Mutating a minibinder against a RelE/ParE family toxin

The target, a type II toxin-antitoxin system RelE/ParE family toxin from Bacteroidales: MINIVWTQSALQTLELVYLQTLRYTKNERIAANLHNKLIKEAEILSTFPNAGSILSTSDKVTLCYRALVVDANYKLIYYIDINEDVIIVAIWDVRQNPDKLIKTIE

The starting minibinder, 78 residues long: SKLDQMLRIFRLQLKFDHGYSDEEAEEVIAQLLPKGEELIKAAEASGDMSDKQLISYVFNSLDSLVDEIVAKRAAANQ

Predicted structure:
Amino acid sequence: MINIVWTQSALQTLELVYLQTLRYTKNERIAANLHNKLIKEAEILSTFPNAGSILSTSDKVTLCYRALVVDANYKLIYYIDINEDVIIVAIWDVRQNPDKLIKTIE
Amino acid sequence: SKLDQMLRIFRLQLKFDHGYSDEEAEEVIAQLLPKGEELIKAAEASGDMSDKQLISYVFNSLDSLVDEIVAKRAAANQ
């Protein structure tokens, strides 16, 4: 059984997405629906752990990170650990500078 | 179904990682569906695979086909 583990950093990015969506839309239902969608999409990785494309990163990154497309705006960033569990490290807003993502996972 | 879940994953990837339109993505999905059904039938008939092995085999086979299709389109656009 493949476990889905959210790091503390990943939970912080999930909360940030909720708060930013609430601030932008002024609609708690939209923010909650996106929050729940991201959690639900992470559960797909228990069946399809290789669904995310491997990220090409700098030589400084030692783990093999993958990105699962959730929708037009968001990807789940994760790696598969030695126990074959899925470790979600961040939610990435694809509109942001990719250098910021690289610094987060280094 | 598990196949429907696989196809949804590939649809999102085609559209949002590779920039396919809805129509282009659905043309690829239409190609993948009968191939996935074929692979599932063959694996079930052999009786050699657990459900987990079958899902992984079918997913990886279709993923390779998607990679090939995307690579051919990229080469054609050079």
């Amino acid at each position: 059984m493949i476990n889905i583990v959210w790091t503390q950093s990943a939970l912080q990015t999930l909360e940030l997405v909720y708060l930013q969506t609430l601030r932008y839309t002024k609609n708690e239902r939209i923010a909650a629906n996106l929050h729940n969608k991201l959690i639900k999409e992470a559960e797909i990785l228990s069946t399809f752990p290789n669904a995310g494309s491997i990220l090409s990163t700098s030589d400084k990154v030692t783990l093999c990170y993958r990105a699962l497309v959730v929708d037009a705006n968001y990807k789940l960033i994760y790696y598969i650990d030695i126990n074959e569990d899925v470790i979600i490290v961040a939610i990435w807003d694809v509109r942001q500078n990719p250098d910021k993502l690289i610094k987060t996972i280094e | 179904s598990k196949l429907d879940q696989m196809l949804r994953i590939f649809r999102l990837q085609l559209k949002f990682d590779h920039g396919y339109s809805d129509e282009e993505a659905e043309e690829v999905i239409a190609q993948l569906l009968p191939k996935g059904e074929e692979l599932i039938k063959a694996a079930e008939a052999s009786g050699d695979m657990s459900d987990k092995q079958l899902i992984s085999y079918v997913f990886n086979s279709l993923d390779s086909l998607v990679d090939e299709i995307v690579a051919k389109r990229a080469a054609a656009n050079q």

The site on the target includes Glu41, Ile44 and Thr47 in helical structure, Phe48, Asn50, Ala51 and Ser53 in loops, and Val69 and Lys75 in strands. The binder lays its first helix across this surface, while its third helix meets the stretch from Thr47 to Ala51. All structures and binding outcomes here are computed predictions, and none comes from an assay. Every mutation is in the binder, and each mutant is compared with the current lead, initially the starting design.

1. Binder Asn60, in the third helix, only grazes target Asn50. Is p.Asn60Asp bad news for binding? Result: No, it is predicted to be good news, and this mutant becomes the current lead. Asp60 grazes the same residue, so the contacts do not explain the gain from replacing an amide with a similarly sized acid.

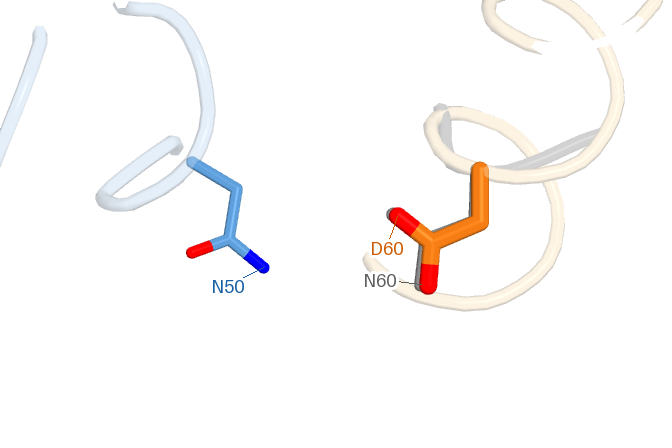
The p.Asn60Asp mutation beside target Asn50, with the old side chain in gray, the new one in orange and the target in blue. Each close-up shows one of several predicted models, with close polar atoms joined by dashes; the discussion ignores those that don't recur across predictions.

2. Binder Lys2, early in the first helix, rests against target Thr47 and Phe48. How would you rate p.Lys2Ala: helps, hurts or neutral? Result: It hurts predicted binding, so Lys2 stays. Ala2 keeps only a faint contact with target Phe48. Lysine has a long hydrocarbon stem beneath its charge, which probably covers surface that a methyl group cannot reach.

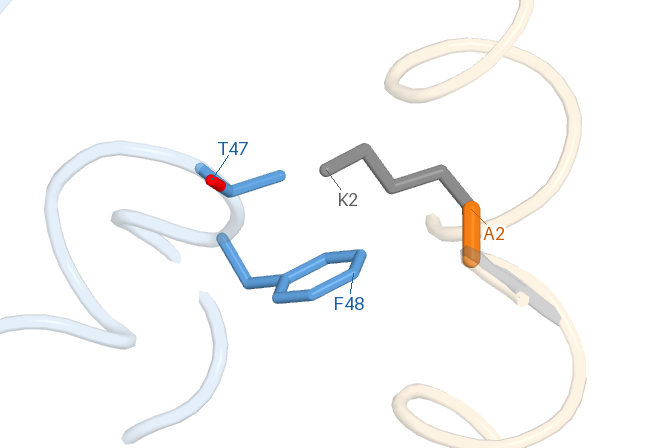
The p.Lys2Ala mutation with target Thr47 and Phe48.

3. Binder Ile55 meets the same target pair, Thr47 and Phe48, from the third helix. Is the p.Ile55Tyr mutant worth pursuing for binding? Result: No, it is predicted to bind worse and is set aside. Tyr55 merely brushes target Phe48, and binder Phe59 loses its contact with target Asn50. The long, rigid ring may fit poorly where isoleucine sits, disturbing the packing one turn along the helix.

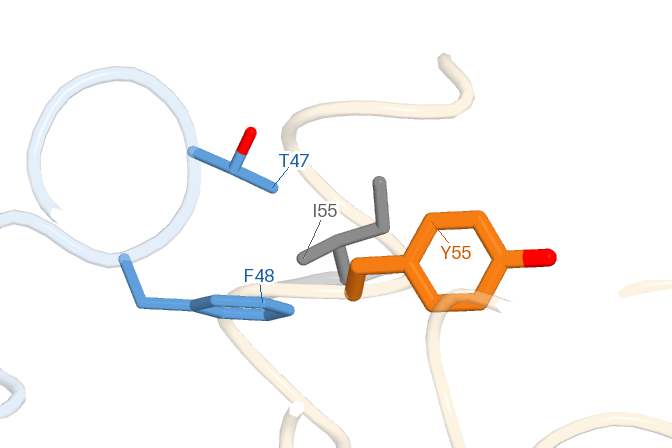
The p.Ile55Tyr mutation with target Thr47 and Phe48.

4. Binder Phe59, in the third helix, lies against target Phe48, Asn50 and Ala51. Would p.Phe59Ser strengthen the binder's grip? Result: No, the modelled grip is far weaker, and Phe59 is kept. The mutant cannot be placed on the target with confidence, so its contacts are unknown. A small, polar serine presumably cannot replace the broad nonpolar face that phenylalanine offers this loop.

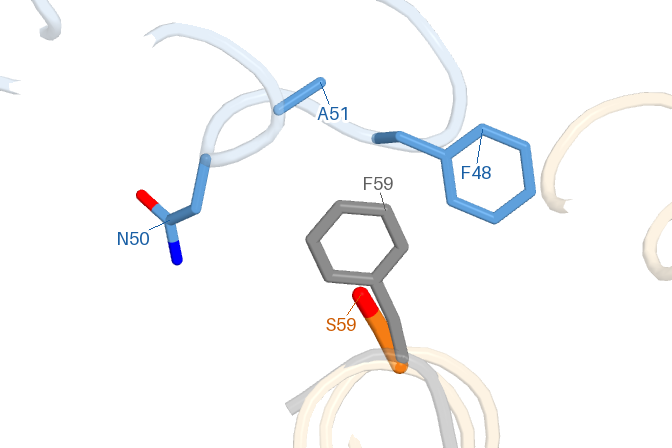
The p.Phe59Ser mutation with target Phe48, Asn50 and Ala51.

5. Binder Leu12, in the first helix, leans on target Val69, while binder Phe59 covers target Phe48, Asn50 and Ala51. Would you expect p.Leu12Gln + p.Phe59Ile to loosen the binder's hold? Result: Yes, the predicted hold loosens greatly, and neither mutation is kept. No reliable bound arrangement emerges. Making one nonpolar contact polar and removing the ring from another could each be costly, but their effects cannot be separated here.

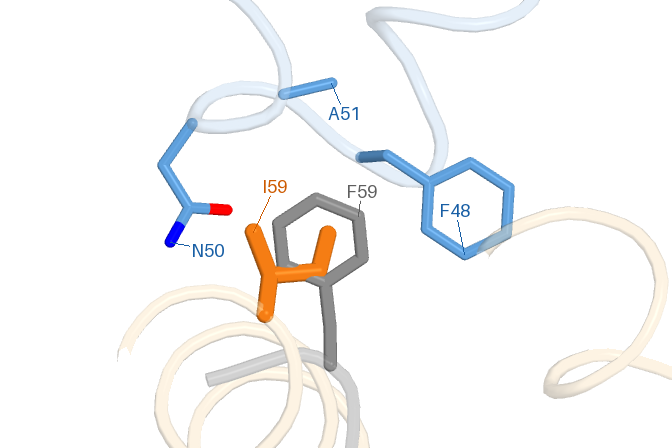
The p.Phe59Ile mutation with target Phe48, Asn50 and Ala51.

6. Binder Gln5, in the first helix, sits against target Phe48. Would swapping the current lead for the p.Gln5Phe mutant improve our hit? Result: No, it is a large predicted setback, and Gln5 remains. The binder's position on the target becomes uncertain. Two aromatic rings can pair well, but binder Met6, Ile9, Ile55 and Phe59 already crowd around target Phe48, perhaps leaving no room for another rigid group.

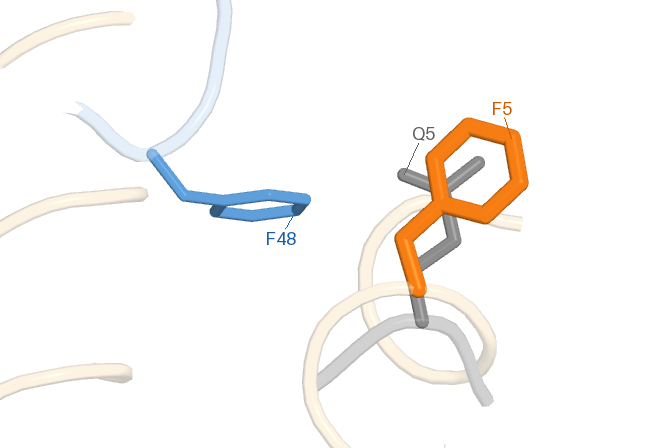
The p.Gln5Phe mutation beside target Phe48.

7. Binder Leu12 makes a nonpolar contact with Val69, on a target strand. Is p.Leu12Phe bad news for binding? Result: Yes, the prediction is very bad news, and the current lead stands. There is no trustworthy model of the new contacts. Since both side chains are hydrophobic, the likely difficulty is the size and flat shape of the ring.

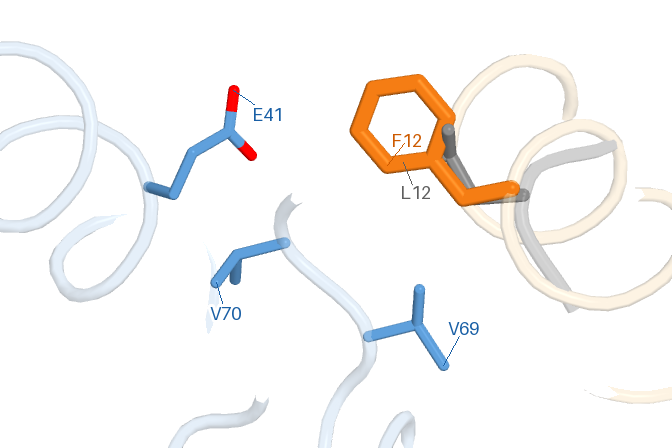
The p.Leu12Phe mutation with target Glu41, Val69 and Val70.

8. Binder Arg8, in the first helix, forms a salt bridge with target Glu41. Does p.Arg8Gly help, hurt or make no difference? Result: It hurts computed binding and is dropped. Gly8 makes no lasting contact with the target. Leaving the target's acid without a positive partner probably contributes, and glycine's flexibility may also destabilize this part of the helix.

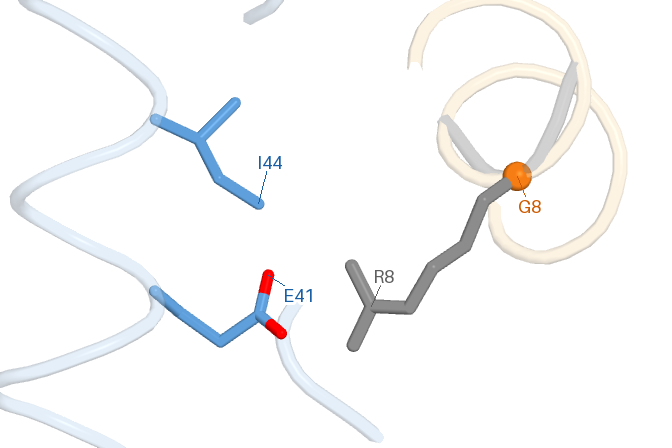
The p.Arg8Gly mutation with target Glu41 and Ile44.

9. Binder Leu12 still has target Val69 as its packing partner. Is the p.Leu12Lys mutant worth pursuing for binding? Result: Yes, it is predicted to bind better and becomes the current lead, carrying Asp60 with it. Lys12 keeps the contact with target Val69, forms a salt bridge with target Glu41 and donates a hydrogen bond to the backbone of target Val70. Binder Arg8 loses its own bridge to Glu41. Lysine seems to suit this spot because its slender stem supplies packing while its charged tip reaches polar partners.

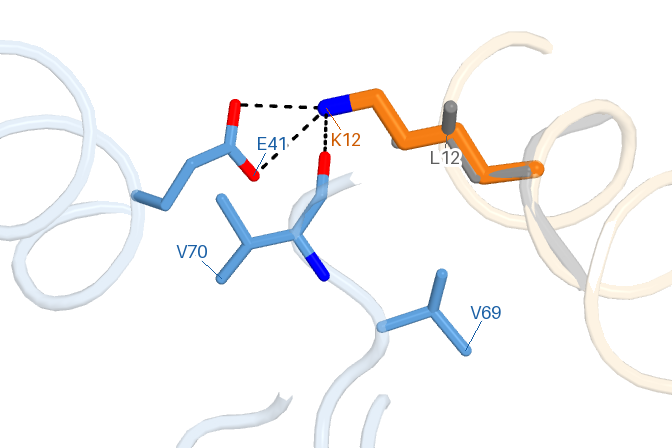
The p.Leu12Lys mutation with target Glu41, Val69 and Val70.

10. Binder Lys12 now engages target Glu41, Val69 and Val70, and one turn along, binder Phe16 lies over target Val69, Asp71 and Ala72. Would p.Lys12Trp + p.Phe16Trp strengthen the grip? Result: No, the predicted grip weakens sharply, and both mutations are discarded. The calculation finds no convincing placement for the binder. Tryptophan cannot make lysine's salt bridge, and two bulky indoles may crowd each other, though neither mutation can be blamed alone.

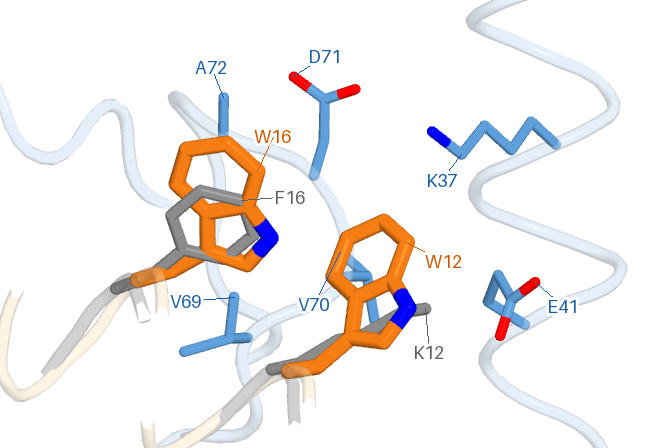
The p.Lys12Trp + p.Phe16Trp mutations with target Lys37, Glu41, Val69, Val70, Asp71 and Ala72.

11. In the current lead, Gln13 of the first helix hydrogen-bonds to the backbone of target Ala51, and binder Phe59 covers target Phe48, Asn50 and Ala51. Would you expect p.Gln13His + p.Phe59Met to loosen the hold? Result: Yes, the modelled hold loosens, so the current lead is retained. His13 only skims target Ser53, and Met59 packs against target Ala51 alone. The missing hydrogen bond, the reduced coverage of the loop, or both may be responsible.

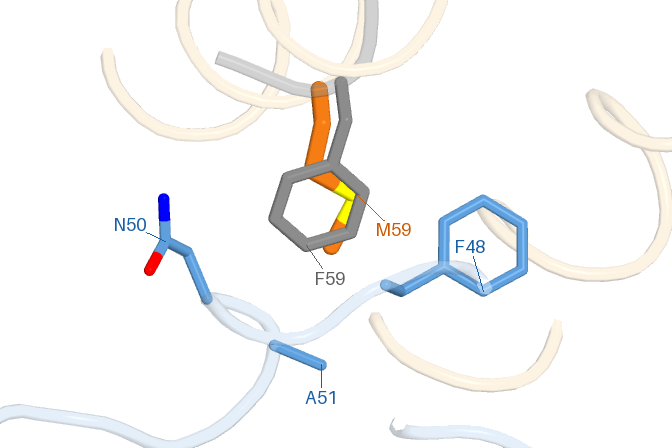
The p.Phe59Met mutation with target Phe48, Asn50 and Ala51.

12. Binder Ile9, in the first helix, nestles among target Ile44, Phe48 and Ala51. Would replacing the current lead with the p.Ile9Met mutant improve our hit? Result: No, it is a major computed setback, and Ile9 stays. Met9 touches the same residues, but binder Lys12 loses its packing against target Val69, and binder Gln13 moves its hydrogen bond from target Ala51 to Ser53. The longer side chain may shift how the helix sits, although these changes do not clearly account for so large a loss.

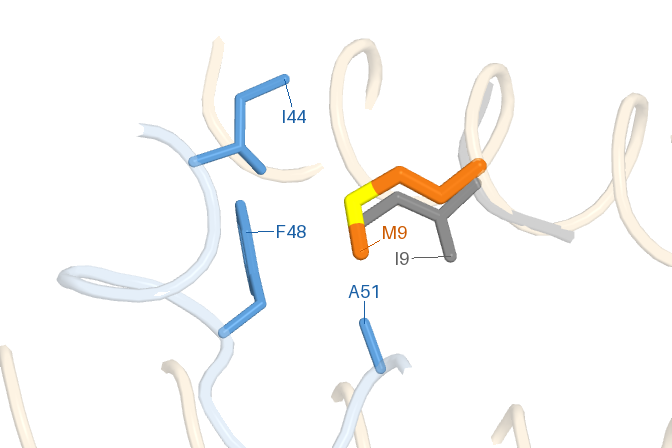
The p.Ile9Met mutation with target Ile44, Phe48 and Ala51.

13. Binder Ile9 spans target Ile44, Phe48 and Ala51 with a branched side chain. Is p.Ile9Val bad news for binding? Result: Yes, binding is predicted to suffer, and the mutation is not kept. Val9 retains only the contact with target Ala51. Valine has similar branching but one carbon fewer, which apparently leaves it short of the two larger hydrophobic residues.

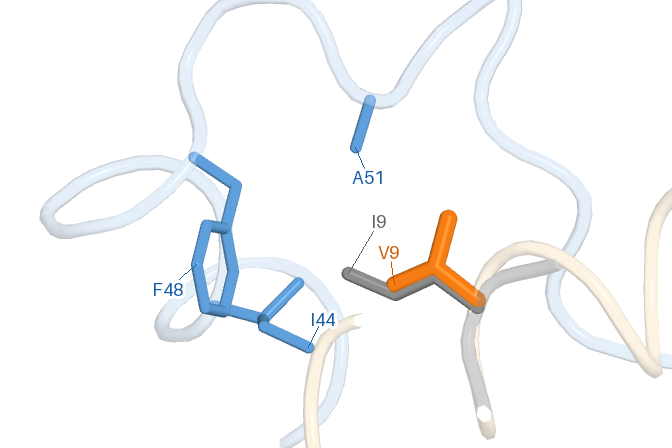
The p.Ile9Val mutation with target Ile44, Phe48 and Ala51.

14. Binder Phe16 rests on target Val69, Asp71 and Ala72, while binder Asp63, in the third helix, has no stable target contact. How would you rate p.Phe16Gly + p.Asp63Gln: helps, hurts or neutral? Result: It helps predicted binding, and both mutations join the current lead. Gly16 lightly touches target Val69 and Lys75, Gln63 brushes target Asn50, and binder Asp17 gains a hydrogen bond to target Ser53. Removing the ring may let the first helix settle differently, or the neutral glutamine may suit the loop better. Neither mutation is tested alone, so the credit belongs to the pair.

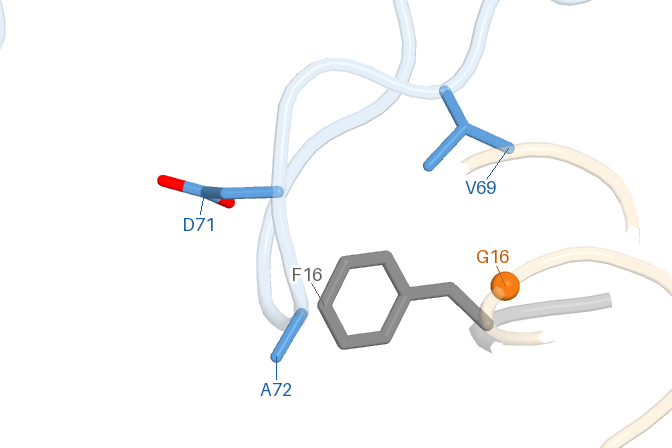
The p.Phe16Gly mutation with target Val69, Asp71 and Ala72.

15. Binder Lys12 pairs with target Glu41, lies along Val69 and hydrogen-bonds to the Val70 backbone. Is the p.Lys12Ile mutant worth pursuing for binding? Result: No, it is expected to bind far worse, and Lys12 stays. No dependable model of the complex results. Isoleucine's side chain can make neither polar interaction. Because leucine is tolerated here in earlier leads, branching close to the backbone or the absence of binder Phe16 may add to the cost.

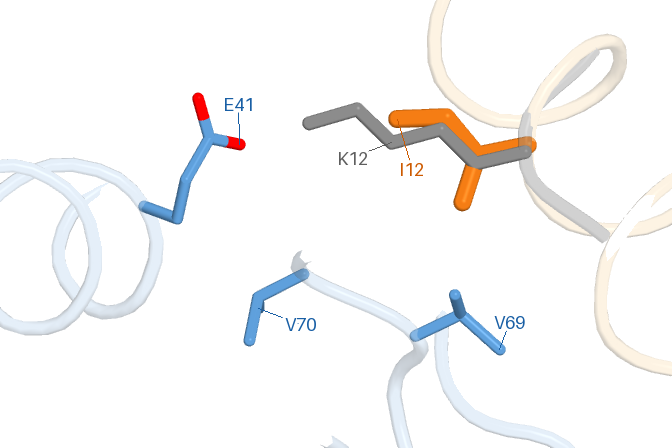
The p.Lys12Ile mutation with target Glu41, Val69 and Val70.

16. Binder Lys12 contacts target Glu41, Val69 and Val70, while binder Asp17, also in the first helix, has a salt bridge to target Lys75 and a hydrogen bond to target Ser53. Would p.Lys12Glu + p.Asp17Leu strengthen the grip? Result: No, the computed grip is much weaker, and neither mutation is carried forward. Where the binder sits is left unresolved. Glu12 would probably repel target Glu41, and Leu17 cannot replace aspartate's polar bonds, but the share of each in the loss is unknown.

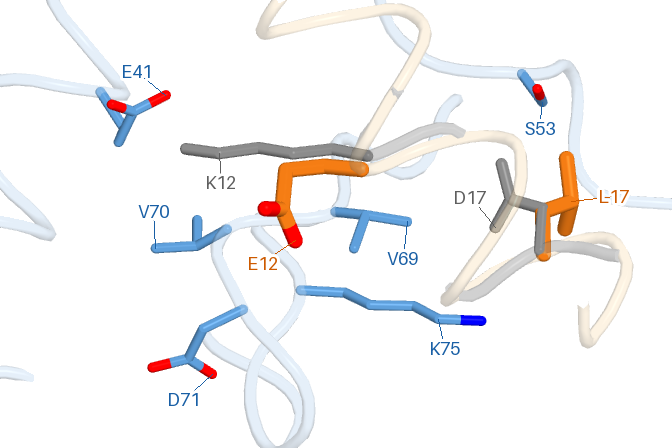
The p.Lys12Glu + p.Asp17Leu mutations with target Glu41, Ser53, Val69, Val70, Asp71 and Lys75.

The best design overall is mutant 14, which carries p.Leu12Lys + p.Phe16Gly + p.Asn60Asp + p.Asp63Gln. It is predicted to bind far better than the starting design, and its interface is modelled with confidence.

Its sequence: SKLDQMLRIFRKQLKGDHGYSDEEAEEVIAQLLPKGEELIKAAEASGDMSDKQLISYVFDSLQSLVDEIVAKRAAANQ

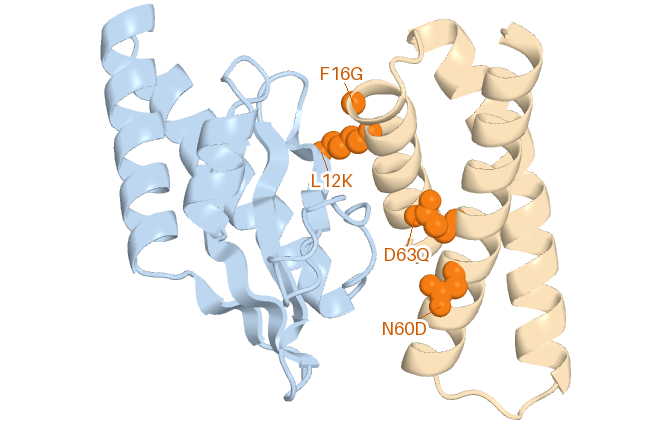
The whole final complex, with the target in pale blue, the binder in pale orange and the side chains that differ from the start as orange spheres.

For this target, the predictions favor closely fitted packing around its Phe48, flanked by complementary charges. Binder Ile9, Ile55 and Phe59 carry the nonpolar center, supported by Lys2, Gln5 and the untested Met6. Position 9 does best with isoleucine, ahead of both shorter valine and longer methionine, and every mutant lacking the aromatic ring at position 59 fares worse.

On the flanks, the predictions favor a long, flexible, positive side chain at binder position 12, where lysine reaches target Glu41, Val69 and Val70. Binder Gln13 bonds to the backbone of target Ala51, and acidic Asp17 to target Ser53 and Lys75, though each is changed only alongside another mutation. Binder Asp60 is favored for reasons the contacts leave unclear, and Gly16 and Gln63 are favored as a pair.

The changes to avoid in the binder, according to the predictions, are aromatic rings at positions 5, 12 and 55, isoleucine at 12, trimmed side chains at 2, 9 and 59, and mutations that leave target Glu41 without a positive partner.